# Reading a nanobody interface on a DUF3718 protein

The surface this nanobody covers is a patch of strands and loops, mixing hydrophobic, polar and charged side chains, on a DUF3718 domain-containing protein from Silicimonas sp.

Target sequence: MKIETAALVAMSVLATDALAESPAQPLRGLFCASEAHLDAALIRYQAGENMAVILAQLNEFEQVCTLADRISYIVTAPIALGRAGSSGPFKYRAILVAVQVGANLRQIEPPVAVFFFREMPIENAAMET

Starting nanobody: QVQLVESGGGLVQAGGSLRLSCAVSGRTPSTLLSGWFRQAPGKEREFVATIQHALNIPLYADSVKGRFTISRDTAKNMVFLQMNSLKIEDTALYYCAVSTNVDLRDGDSPDVYGYWGQGTQVTVSS

Numbering is sequential along each chain and follows no antibody scheme. Every structure and every effect on binding here is a computational judgment about a modelled interface, not a measurement. Each variant is built on, and compared with, the best design so far, called the reference.

## Ile57→Thr

In which direction does Ile57→Thr, in CDR2, push binding?

Result: Steeply downward, in the prediction. Ile57 rests against the target's Tyr73, Leu96 and Ile108, whereas the threonine variant cannot be placed reliably on the target. A smaller, polar side chain probably suits this hydrophobic cluster poorly.

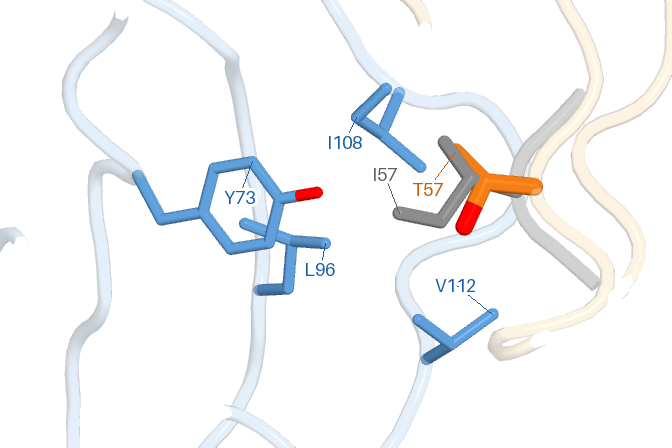
Ile57→Thr, with the old side chain gray, the new one orange, and target residues Tyr73, Leu96, Ile108 and Val112 blue. In every panel, a dashed line is a polar contact in that particular model; only those that persist from model to model count as bonds in the text.

## Val102→Ser

Would Val102→Ser, in CDR3, disrupt binding to the target?

Result: No, it enhances predicted binding. Neither the nonpolar valine nor the polar serine makes a lasting contact with the target, so the contacts do not explain the gain. This variant becomes the reference.

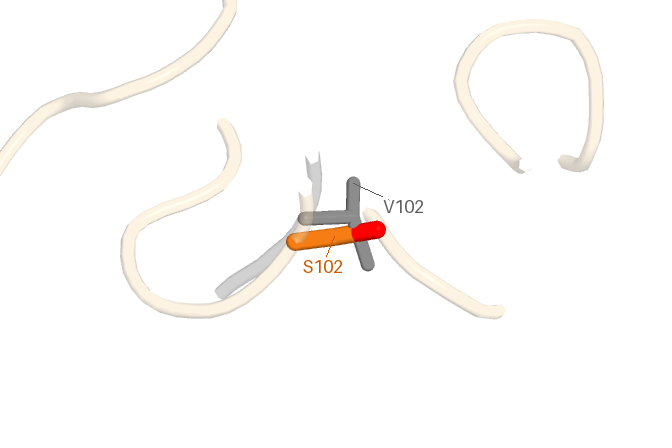
Val102→Ser, with no target residue near enough to draw.

## Leu32→Val, His53→Asp and Asp108→Pro

True or false: Leu32→Val in CDR1, His53→Asp in CDR2 and Asp108→Pro in CDR3 would together cost the nanobody some binding.

Result: True, much of the predicted binding is lost. Positions 32 and 53 still lie against the target's Gln63, but proline gives up Asp108's salt bridge to the target's Arg106. That loss may contribute, though the three mutations cannot be separated here.

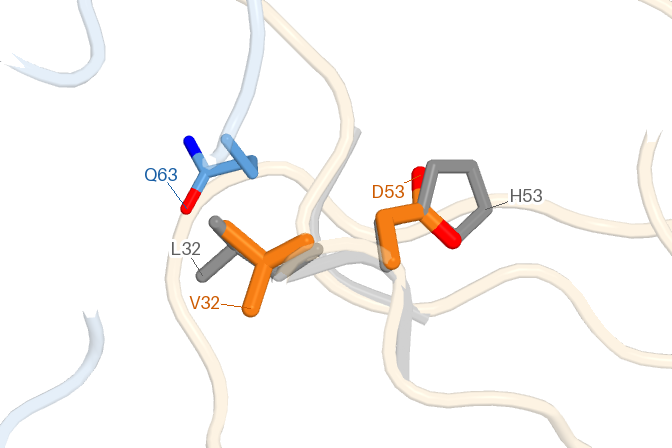
His53→Asp and Leu32→Val beside the target's Gln63.

## Pro29→Ser

How does Pro29→Ser, in CDR1, look for binding?

Result: Unremarkable, with computed binding about the same. Proline has no consistent partner, while serine meets the target's Phe61 and makes a backbone hydrogen bond to its Gln63. Added contacts evidently need not bring an advantage, and the reference keeps proline.

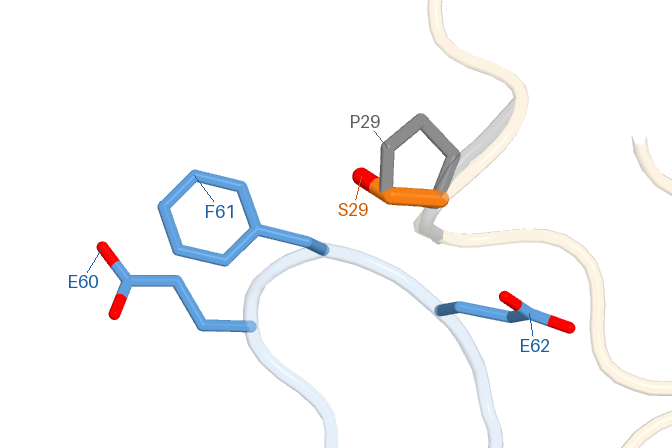
Pro29→Ser near the target's Glu60, Phe61 and Glu62.

## Asp108→Tyr

Does Asp108→Tyr, in CDR3, make this nanobody a better binder?

Result: No, it is predicted to be a worse one. Aspartate pairs with the target's Arg106, while the neutral tyrosine finds no stable contact. New contacts elsewhere do not make up the difference, which suggests that the salt bridge is worth keeping.

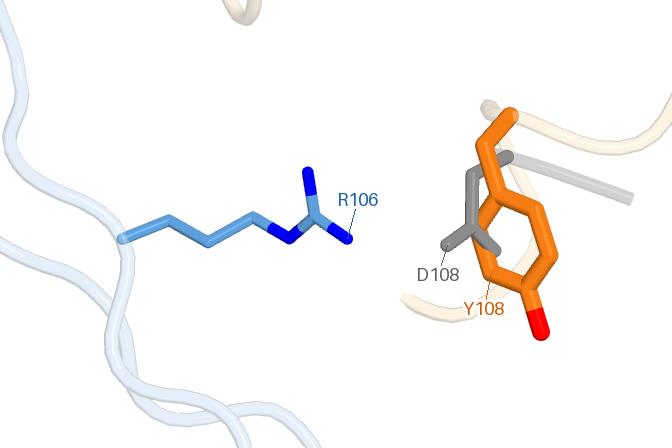
Asp108→Tyr and the target's Arg106.

## Arg105→Glu

In which direction does Arg105→Glu, in CDR3, push binding?

Result: Upward, as modelled. Arg105 holds a positive charge next to the target's equally positive Arg70. Glutamate stays against Arg70, now forming a salt bridge, and also touches the target's Val101. Turning repulsion into attraction is the likely benefit, and Glu105 joins Ser102 in the reference.

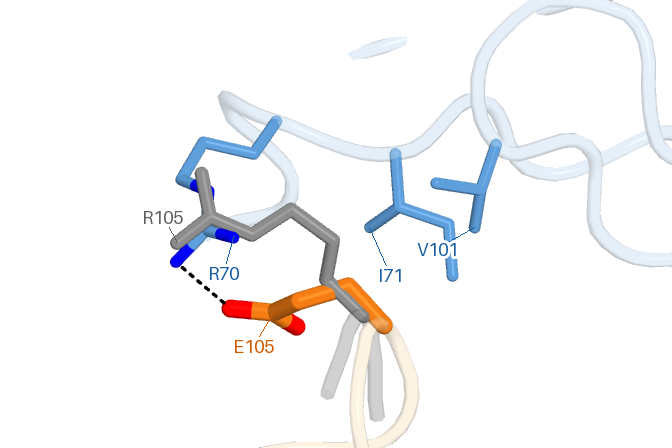
Arg105→Glu with the target's Arg70, Ile71 and Val101.

## Ala54→Phe

Would Ala54→Phe, in CDR2, disrupt binding to the target?

Result: Yes, predicted binding is severely disrupted. Alanine sits against the target's Gln63 and Cys65. Phenylalanine reaches further, to target residues including Phe31, Cys32 and Tyr73, but the nanobody shifts. Its Leu55 leaves Phe31 and Cys32, and its His53 leaves Gln63. The ring seems to win its contacts by crowding out its neighbours.

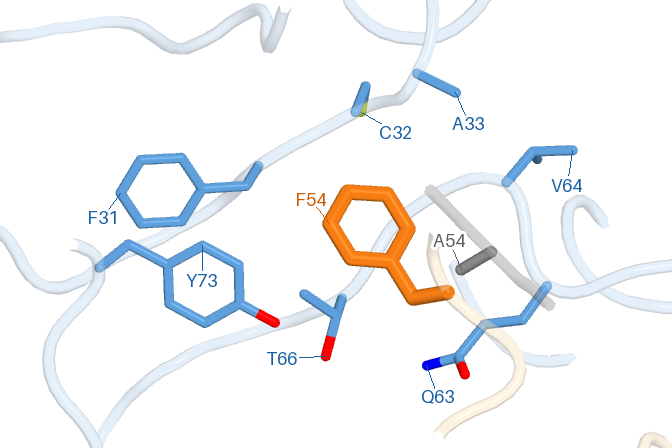
Ala54→Phe among the target's Phe31, Cys32, Gln63 and Tyr73.

## Leu55→Val, Pro58→Arg and Gly107→Ala

True or false: Leu55→Val and Pro58→Arg in CDR2, with Gly107→Ala in CDR3, would cost the nanobody some binding.

Result: False; it gains binding in the prediction. Valine keeps leucine's hold on the target's Phe31, Cys32 and Ala33, trading Thr66 and Tyr73 for Val114. Pro58 only grazes the target, whereas Arg58 forms a backbone-to-backbone hydrogen bond with the target's Glu109, plausibly because it has the amide hydrogen that proline lacks.

Ala107 brushes the target's Val101, where glycine has no steady contact, and the nanobody's Leu59 picks up the target's Val99 and Ile108. No single mutation can take the credit, and all three enter the reference.

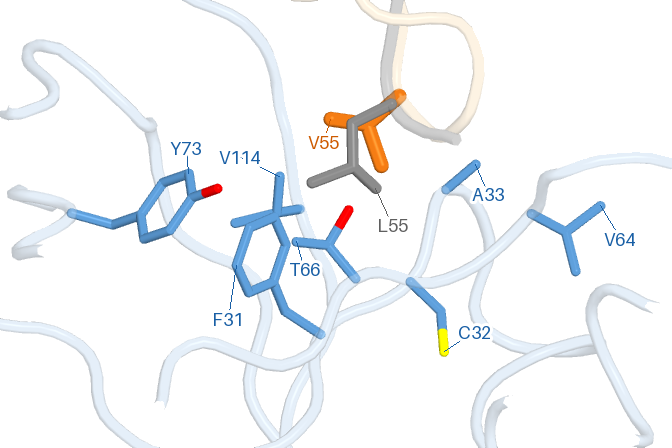
Leu55→Val with the target's Phe31, Cys32, Ala33, Thr66, Tyr73 and Val114.

## Val55→Ser

How does Val55→Ser, in CDR2, look for binding?

Result: Very poor; modelled binding deteriorates sharply. Valine nestles against the target's Phe31, Cys32, Ala33 and Val114, while serine merely skims its Val112. Hydrogen bonds from the nanobody's Ser30 and Gln52 also disappear. Serine is probably too small and polar to fill this nonpolar site.

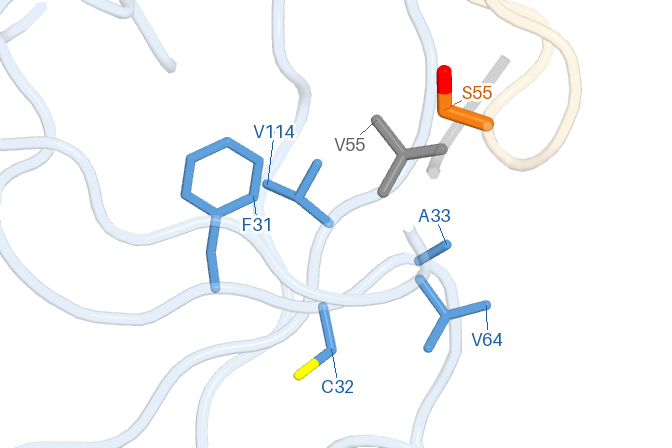
Val55→Ser beside the target's Phe31, Cys32, Ala33, Val64 and Val114.

## Asp103→Val

Does Asp103→Val, in CDR3, make this nanobody a better binder?

Result: No, a worse one by prediction. Aspartate only brushes the target's Thr66, and valine has no regular partner, so the local contacts explain little. Elsewhere, the nanobody's Leu104 and Leu59 part from the target's Val99 and Arg106, respectively, hinting at an indirect effect through loop shape.

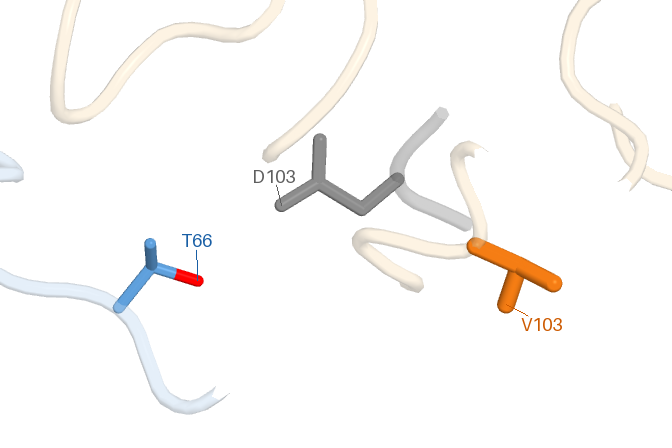
Asp103→Val near the target's Thr66.

## Ile57→Gln

In which direction does Ile57→Gln, in CDR2, push binding?

Result: Far downward, as computed. Isoleucine's fit against the target's Tyr73, Leu96 and Ile108 gives way to a complex with no dependable arrangement. Glutamine is longer than threonine yet fares similarly, so the shared problem is probably polarity at a hydrophobic site.

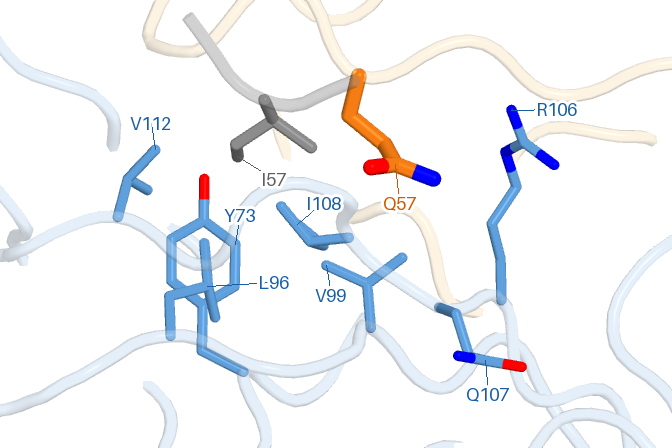
Ile57→Gln among the target's Tyr73, Leu96, Val99 and Ile108.

## Ser30→Asp

Would Ser30→Asp, in CDR1, disrupt binding to the target?

Result: No, predicted binding looks essentially undisturbed. Serine's hydrogen bond to the target's Gln63 dwindles to a light touch with aspartate. Meanwhile, the nanobody's Pro29 engages the target's Phe61 and Gln63, which may compensate. The reference keeps serine.

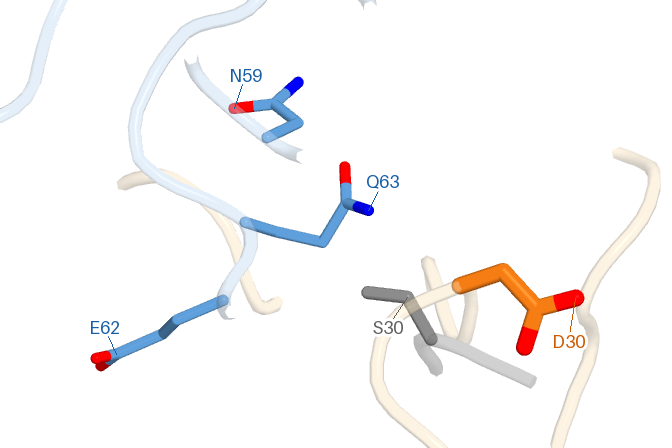
Ser30→Asp near the target's Asn59, Glu62 and Gln63.

## Leu59→Met

True or false: Leu59→Met, in CDR2, would cost the nanobody some binding.

Result: True, and the predicted loss is large. Leucine lies against the target's Val99, Arg106 and Ile108. Methionine keeps Arg106 and reaches Val101, but lets go of Val99 and Ile108. Both side chains are hydrophobic, so leucine's branched shape appears to matter.

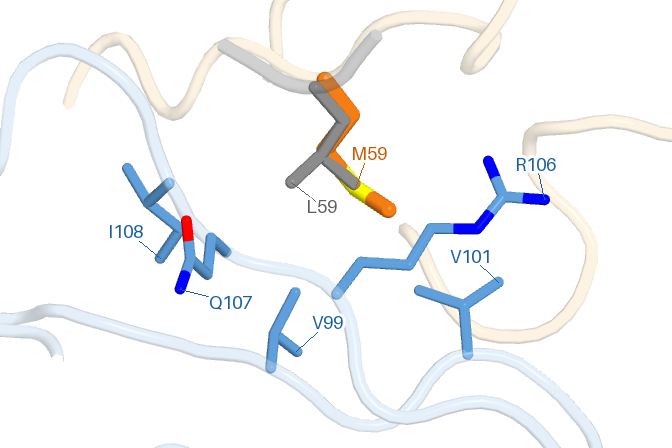
Leu59→Met with the target's Val99, Val101, Arg106 and Ile108.

## Val55→Asp, Glu105→Met and Ala107→Ile

How does Val55→Asp in CDR2, combined with Glu105→Met and Ala107→Ile in CDR3, look for binding?

Result: Very poor; expected binding falls steeply, and no trustworthy placement emerges. Aspartate brings a charge to valine's nonpolar site by the target's Phe31, methionine cannot keep the salt bridge to its Arg70, and isoleucine adds bulk where alanine grazes its Val101. Any of these could contribute.

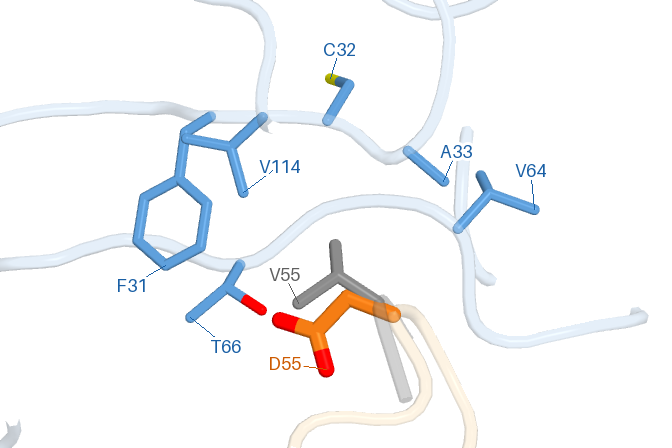
Val55→Asp laid onto the earlier design's pose, with the target's Phe31, Cys32, Ala33 and Val114.

## Ser30→Thr, Val55→Ile and Asp106→Glu

Do Ser30→Thr in CDR1, Val55→Ile in CDR2 and Asp106→Glu in CDR3 make this nanobody a better binder?

Result: No, it is modelled as a worse one. Threonine loses serine's hydrogen bond to the target's Gln63. Isoleucine retains the target's Cys32, Ala33 and Val114 but not Phe31, and Glu106, like the aspartate, scarcely reaches the target. Even conservative mutations can carry a cost, though which is responsible remains unresolved.

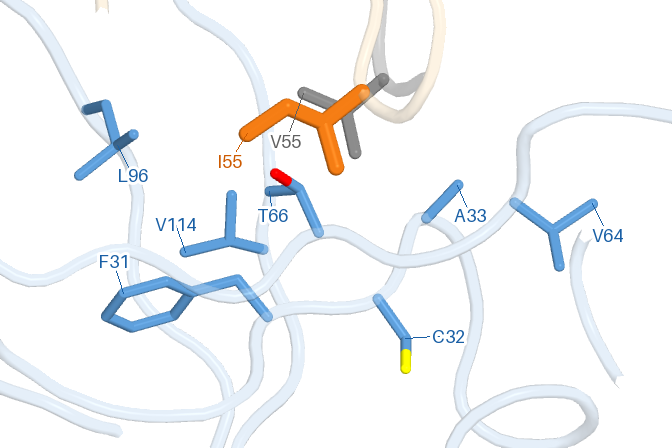
Val55→Ile beside the target's Phe31, Cys32, Ala33 and Val114.

## The resulting design

The best design carries Leu55→Val, Pro58→Arg, Val102→Ser, Arg105→Glu and Gly107→Ala. It is predicted to bind far better than the starting nanobody, and its interface is modelled with confidence.

Final sequence: QVQLVESGGGLVQAGGSLRLSCAVSGRTPSTLLSGWFRQAPGKEREFVATIQHAVNIRLYADSVKGRFTISRDTAKNMVFLQMNSLKIEDTALYYCAVSTNSDLEDADSPDVYGYWGQGTQVTVSS

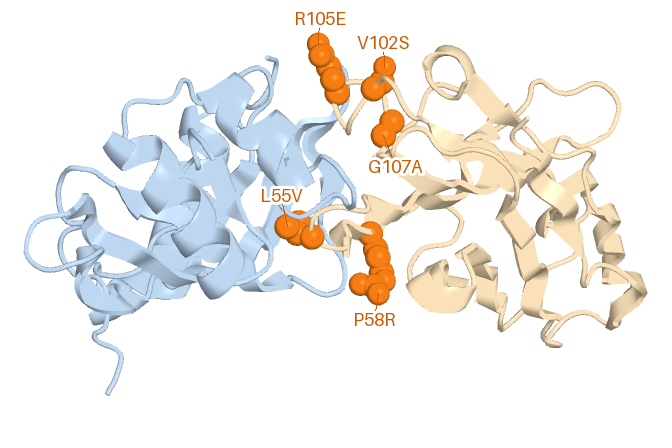
The whole final complex, with the target pale blue, the nanobody pale orange and the mutated side chains as orange spheres.

## What this target wants

The predictions favor a closely fitted, hydrophobic CDR2. The nanobody's Ile57 covers the target's Tyr73, Leu96 and Ile108, its Val55 sits by the target's Phe31 and Val114, and its Leu59 spans the target's Val99 and Ile108. Branched nonpolar side chains suit these positions, with a small alanine at 54. Arg58 adds a backbone hydrogen bond, although its separate value is untested.

In CDR3, the predictions favor acidic residues facing the target's arginines: Glu105 opposite Arg70, and Asp108 opposite Arg106. They also prefer serine at nanobody position 102 and aspartate at 103 over valine, for less evident reasons, while positions 29 and 30 in CDR1 tolerate the single mutations tried.

The changes to avoid, by these predictions, are polar side chains at nanobody positions 55 and 57, a bulky ring at 54, methionine at 59, positive charge at 105 and loss of the acid at 108.